The target is a cyanovirin-N domain-containing protein from leotiomyceta.

Target sequence (residues cited without a prefix): MHFQTLLPAAVLLLATTVQGAHITWKRHSTNTCNDSGGQWHQATPGQCNALSETDRAIEIYVDDRNCNFVAYANQGCTGAVQHKYHGRGCHDMRSNDWSLRMEC

Starting antibody Fv (heavy chain H: and light chain L:, each numbered sequentially): VH: EVQLVESGGGLVQPGGSLRLSCAASGFTVYNYYIHWVRQAPGKGLEWVASIYPEADDTSYADSVKGRFTISADTSKNTAYLQMNSLRAEDTAVYYCARQDLRGVTGTRLGYYFDYWGQGTLVTVSS VL: DIQMTQSPSSLSASVGDRVTITCRASQSTDTGVAWYQQKPGKAPKLLIYSDSTLQSGVPSRFSGSRSGTDFTLTISSLQPEDFATYYCQQAGGRSTPWTFGQGTKVEIK

Co-folded model of the target and the binder:
């Protein structure tokens, strides 16, 4: 890749595609993701993301192939690991998930 | 520094159209929700529309559905509000605002507008 | 949709007073409340998000709390620059619209 004198174009491409690893995800109140789910969220490595008792599925729109979205039994990403979500699409929550953290 | 600058407001007759622009700097519009929030003279704040360009996720208040269209041009780092079939009750200062989508440490997901533009006045009058 | 009922609609206070503004949600939600300050002719400014977290650069005299569906903004010692209109805001759970309270104007006594 020749990067030097093309910085304006390469910088524009890098600016549109470069940010730290993240998972773009949404919570759903159905286990099939057929409800609206509300807003998208971005998870970053190490940041804890809360769930509620009405959440039945998570939908992943963008993921990182080197990372998992790890579910925990308690809020604040504490307690037993319940599941590790990976890959785009709808993920039925079959465990007692109360928080999620992107772990790489 | 994060900035949002609205433009395109003005005087328009009922039934007319305007396009508002929200030029962003200090962040990439692609990665955030951008909202339009309006304030009629002497009144409170009313949410109008939102867009999240990464997922092409748009939403509208019932009062504007079918008449207003929110969009973004990520190459210009700008969001737009196309307002058609304008009515007198659409008269307001229109703000664009940014919402960060990253979770906060703690027990609840945050839904807040951390940066606002200065607003642009739309007047719909005969 | 969740409605946010804000009280009082206005109040008069002196510099140094403790000021309390309340919002009530029409139903429980799992989302946090934000508080905004707006001065005449200016855009709103975020003060507090997620019920009680101060935005960077906001003075520590501002605080927020939640008790059930009741949300409170407190200014512990009112300053001259705090005379403004305050709005609470909550996302309507999983649906739109986003909901603001109708505002509380804090005026100099």

All structures and effects on binding are computed, and none comes from experiment.

The binder is changed by H:T28V, with no net effect on predicted binding. In CDR-H1, H:T28 has no stable contact with the target, and valine only grazes A15, T16 and T17. Nearby, H:N31 gains packing against Q19, and in CDR-H3 H:R102 settles against Q42. These additions bring no evident benefit, and the starting design remains the parent.

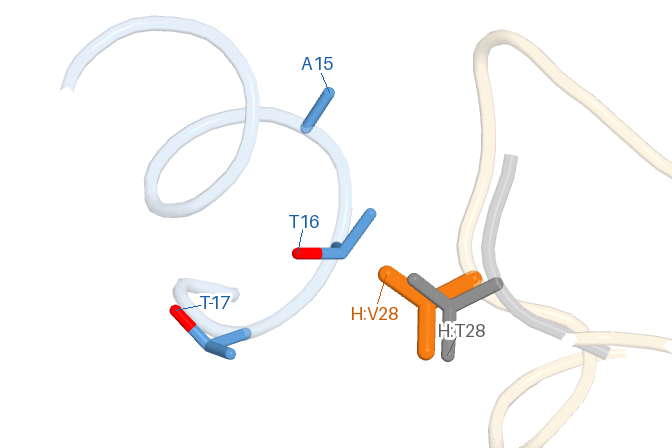
H:T28V beside target A15, T16 and T17, with the old side chain in gray, the new one in orange and target residues in blue. In every panel, a dashed line is a polar contact in that particular model; some don't hold up in repeat predictions, and the text doesn't count them.

Bearing L:V33L, the binder is predicted to hold the target about as strongly as the parent does. Neither valine nor the longer leucine at this CDR-L1 position makes a lasting contact with the target, which probably explains the indifference. The change is not kept.

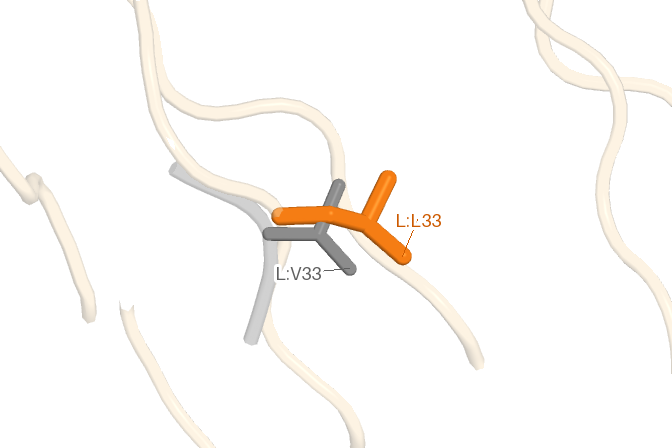
L:V33L, with no target residue close enough to be drawn.

With H:T28K, computed binding is flat relative to the parent. The long, flexible lysine reaches T17 in a target loop, lying against it and forming a hydrogen bond that threonine does not make. A polar contact at the rim may gain little because it competes with water and restricts a mobile side chain. H:T28 stays.

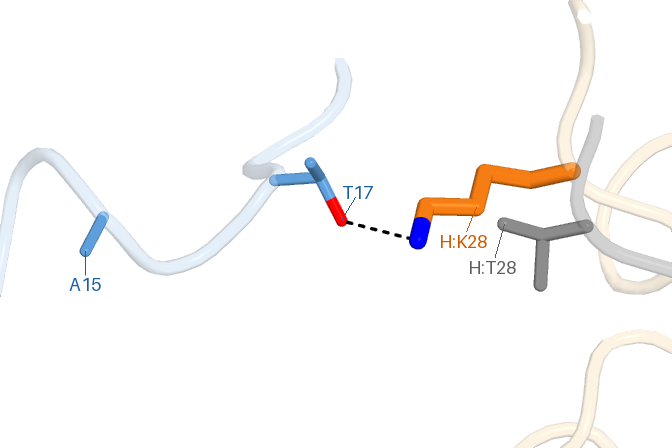
H:T28K with target A15 and T17.

The computed outcome of H:R102T is neutral for binding. The CDR-H3 arginine only brushes Q42, T44 and Q47, whereas threonine rests against Q42 and hydrogen-bonds to Q47 through its backbone. The neighboring H:G103 loses its own backbone bond to Q47, so the interaction appears to shift along the loop without adding anything. The parent is retained.

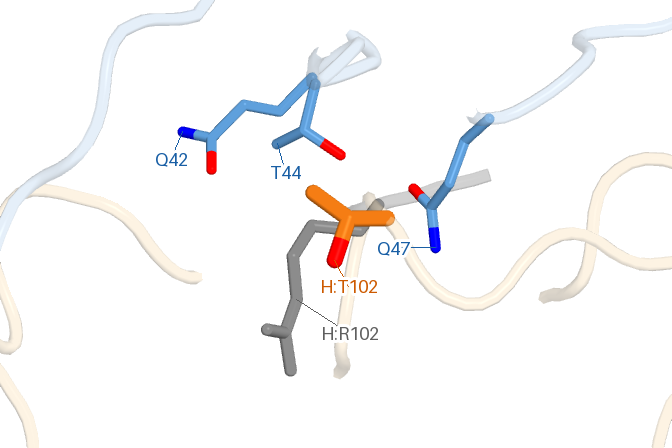
H:R102T with target Q42, T44 and Q47.

Under H:Y33S/H:Y111L, the modelled interface becomes much weaker, and the mutant cannot be placed reliably on the target. In the parent, H:Y33 of CDR-H1 lies against Q39 and hydrogen-bonds to the W40 backbone, while H:Y111 of CDR-H3 both rests on and hydrogen-bonds to target H41. Serine is probably too short to stand in for the first tyrosine, and leucine lacks the ring and hydroxyl of the second. This mutant does not separate the two effects, and both changes are discarded.

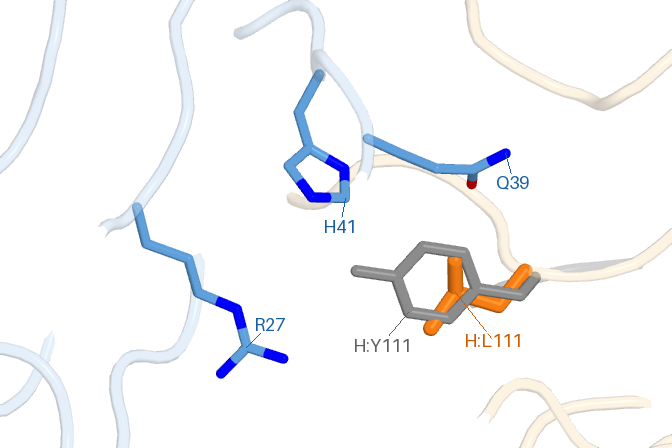
H:Y111L, laid onto the parent's pose, with target R27, Q39 and H41.

Against the parent, H:G106K is predicted to leave binding essentially unchanged. The CDR-H3 glycine skims A50, and lysine extends this only to a glancing contact with Q75, while the backbone bond from H:G103 to Q47 is lost. The position seems to have room for a long side chain but offers lysine no firm partner. Glycine is kept.

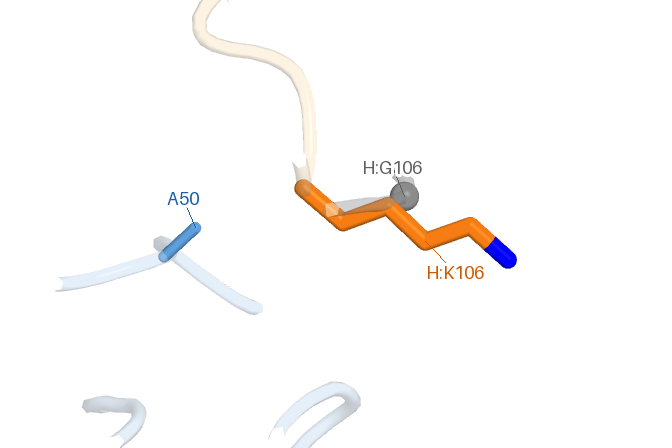
H:G106K with target A50.

The change H:Y52T brings a large predicted impairment of binding. In CDR-H2, H:Y52 sits against T24 and W40 and hydrogen-bonds to Q42, linking two target strands and the W40 loop. The mutant has no dependable binding pose, plausibly because the short, branched threonine cannot fill the space of an aromatic ring. It is dropped.

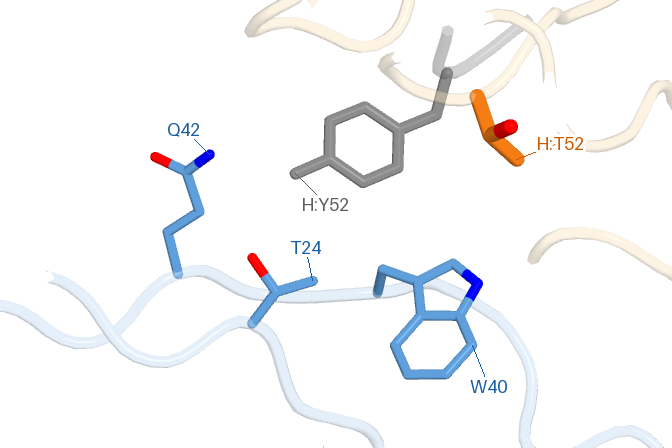
H:Y52T, laid onto the parent's pose, with target T24, W40 and Q42.

Carrying L:T31L, the binder is expected to bind far less strongly, and its position on the target becomes uncertain. L:T31 in CDR-L1 makes only marginal contact with R27, so the contacts do not explain a loss of this size. A larger, nonpolar side chain might crowd the arginine or disturb the binder's loop, but this is conjecture. Threonine stays.

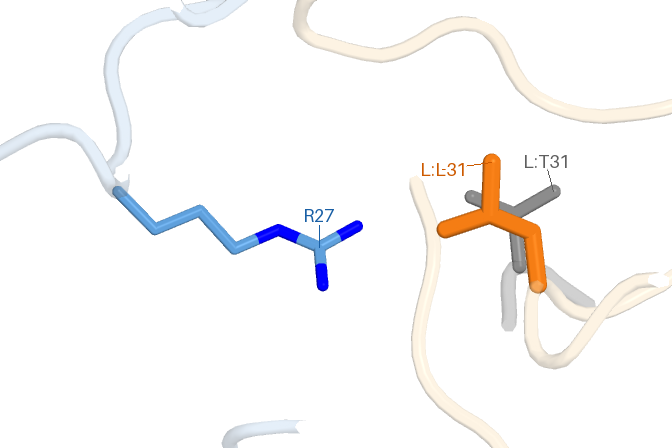
L:T31L, laid onto the parent's pose, with target R27.

For H:Y111F, predicted binding is sharply down from the parent, with no well-defined complex. Phenylalanine keeps the ring that lies against target H41 but removes the hydroxyl available for hydrogen bonding to it. Since this is the only difference, the result suggests that the position needs a polar tip as well as an aromatic surface. The parent stands.

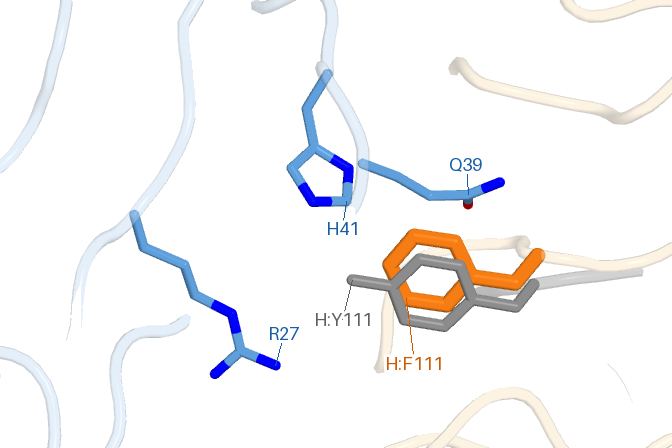
H:Y111F, laid onto the parent's pose, with target R27, Q39 and H41.

The computed outcome of H:Y33H is strongly negative for binding, and the model finds no convincing arrangement of the complex. Histidine is aromatic and can form hydrogen bonds, but it is shorter than tyrosine. It probably cannot both cover Q39 and reach the W40 backbone as the parent's side chain does. The change is not adopted.

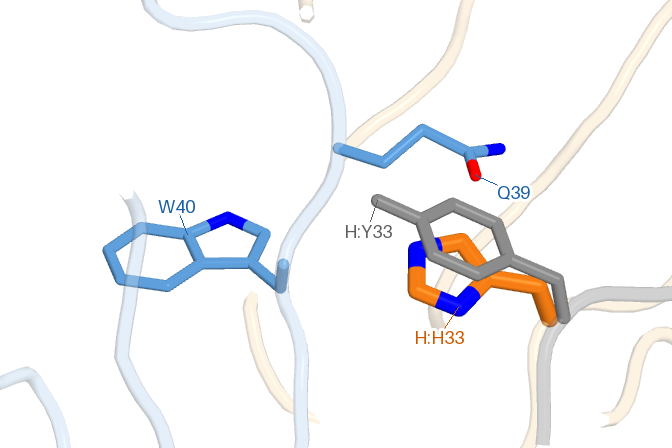
H:Y33H, laid onto the parent's pose, with target Q39 and W40.

Under H:Y52F, the predicted interface becomes stronger. Phenylalanine preserves the packing against T24 and W40 and now lies against Q42 instead of hydrogen-bonding to it. Q42 finds new hydrogen-bond partners in H:E54 and H:R102, and H:E54 also gains packing against T24. Together with H:Y52T, this suggests that the ring is what matters here, and that removing the hydroxyl frees Q42 for other partners. This mutant becomes the parent.

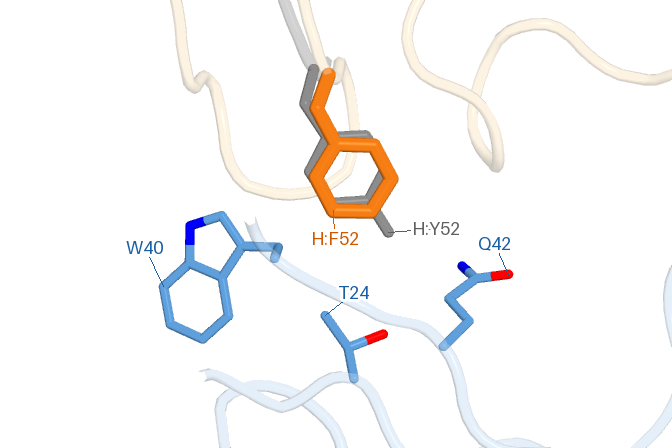
H:Y52F with target T24, W40 and Q42.

Against this new parent, H:T28V is predicted to leave the binder neither better nor poorer. Valine now rests against T16, where threonine has no persistent contact. As with the earlier valine and lysine mutants, added contact with this stretch of the target seems to count for little. The change is not carried forward.

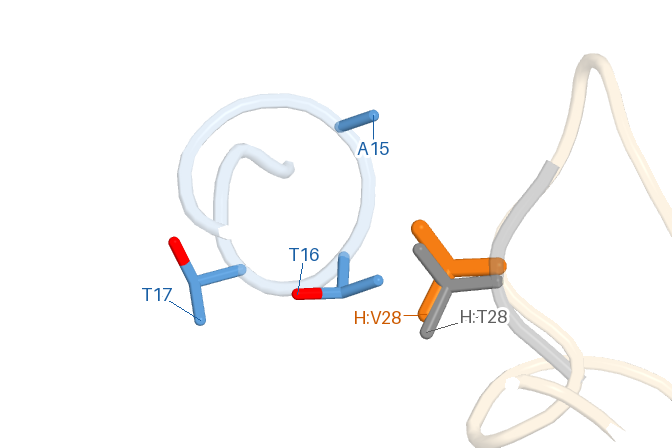
H:T28V, with the parent laid onto the mutant's pose, beside target A15, T16 and T17.

The binder is changed by H:Y33D/H:T105S, and a severe loss of predicted binding follows, leaving no trustworthy pose. Aspartate puts a short, charged side chain where tyrosine covers Q39 and bonds to the W40 backbone. H:T105 in CDR-H3 only grazes C48, and serine is a conservative replacement. The H:Y33H result makes the lost tyrosine the likelier cause, although neither change is tested alone. Both are discarded.

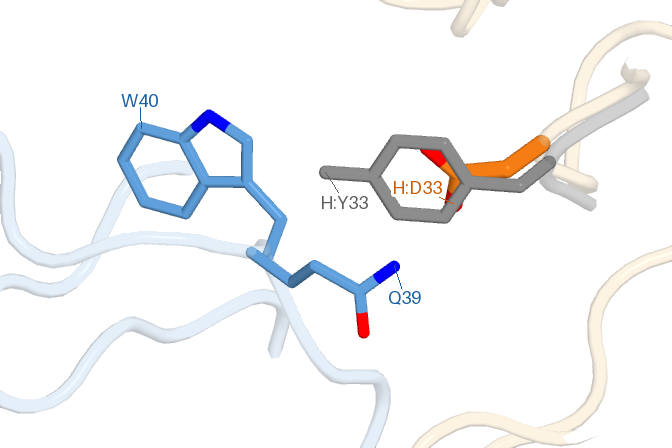
H:Y33D, laid onto the parent's pose, with target Q39 and W40.

Bearing H:L101I/H:L109S, both in CDR-H3, the binder is predicted to bind more strongly. H:I101 keeps the leucine's packing against target H41 and its main-chain hydrogen bond with Q42. H:S109 gives up the leucine's packing against R27 and H41 and makes no regular contact of its own. H:Y111 leaves H41 and hydrogen-bonds to R27 instead, so its hydroxyl still has a partner. Elsewhere, H:N31 gains packing against Q42, and H:R102 loses contact with T44.

The smaller serine may give R27 room to meet the tyrosine, or the β-branched isoleucine may steady the loop. The contacts do not clearly account for the gain, and neither change can be credited separately. Both enter the parent.

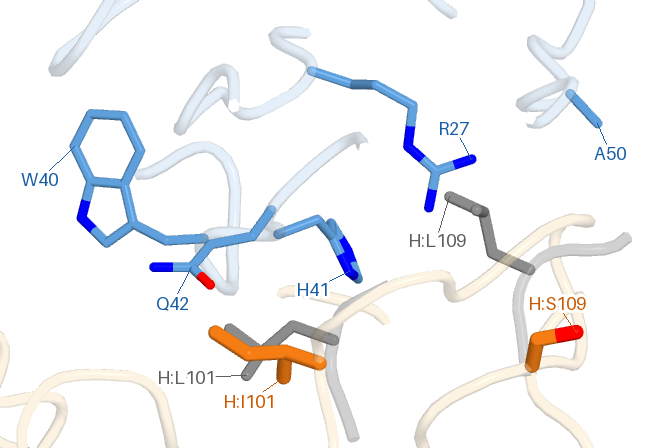
H:L101I/H:L109S with target R27, W40, H41, Q42 and A50.

With H:G103D, computed binding is up relative to the parent. In CDR-H3, glycine offers only backbone hydrogen bonds, to Q42 and Q47. Aspartate keeps the bond to Q42 and loses the one to Q47, but it nestles against A43, T44, Q47 and N49. It also hydrogen-bonds to N49 and to both the side chain and backbone of T44. A short carboxylate suits such a cluster of neutral hydrogen-bond donors, which probably explains the gain. Elsewhere, H:Y111 regains its bond to target H41, and L:R94 forms a main-chain bond with Q39 as L:W98 loses contact with that residue. The change is kept.

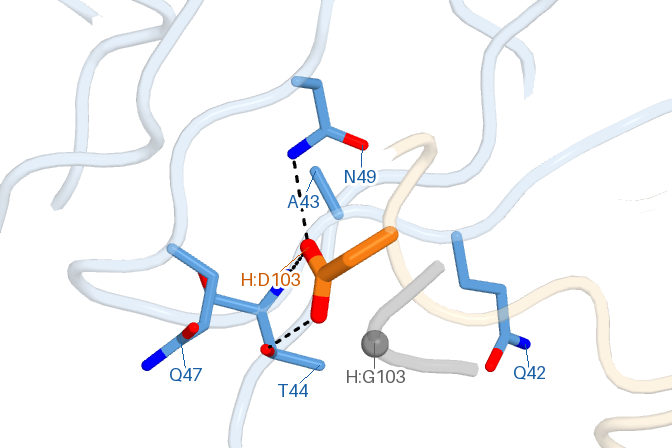
H:G103D with target Q42, A43, T44, Q47 and N49.

The best design overall is H:Y52F/H:L101I/H:G103D/H:L109S. It is predicted to bind far better than the starting design, and its interface is modelled with confidence.

Its sequence is: VH: EVQLVESGGGLVQPGGSLRLSCAASGFTVYNYYIHWVRQAPGKGLEWVASIFPEADDTSYADSVKGRFTISADTSKNTAYLQMNSLRAEDTAVYYCARQDIRDVTGTRSGYYFDYWGQGTLVTVSS VL: DIQMTQSPSSLSASVGDRVTITCRASQSTDTGVAWYQQKPGKAPKLLIYSDSTLQSGVPSRFSGSRSGTDFTLTISSLQPEDFATYYCQQAGGRSTPWTFGQGTKVEIK

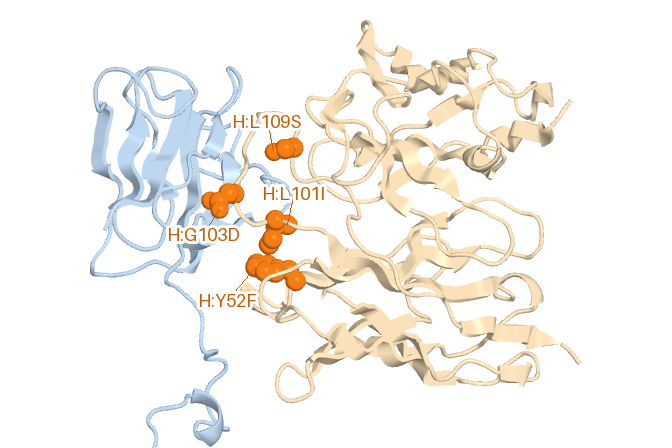
The whole final complex, with the target in pale blue, the binder in pale orange and the side chains that differ from the start as orange spheres.

The predictions favor a binder that covers target Q39 through Q42 with aromatic side chains. They call for tyrosine at H:33, reaching Q39 and the W40 backbone, and tyrosine at H:111, whose hydroxyl can engage target H41 or R27. At H:52 they favor a ring against T24, W40 and Q42, with phenylalanine preferred to tyrosine. In CDR-H3 they favor aspartate at H:103 for the polar site around T44 and N49, and isoleucine at H:101 combined with serine at H:109. The modelled interface also includes hydrogen bonds from H:E54 to target H22, T24 and Q42, and a salt bridge from L:R94 to D55, although no mutant tests these binder residues.

The predictions argue against shrinking the three aromatic side chains, removing the H:Y111 hydroxyl or placing leucine at L:31. The replacements tried at H:28, H:102, H:106 and L:33 are tolerated but bring no expected gain in binding.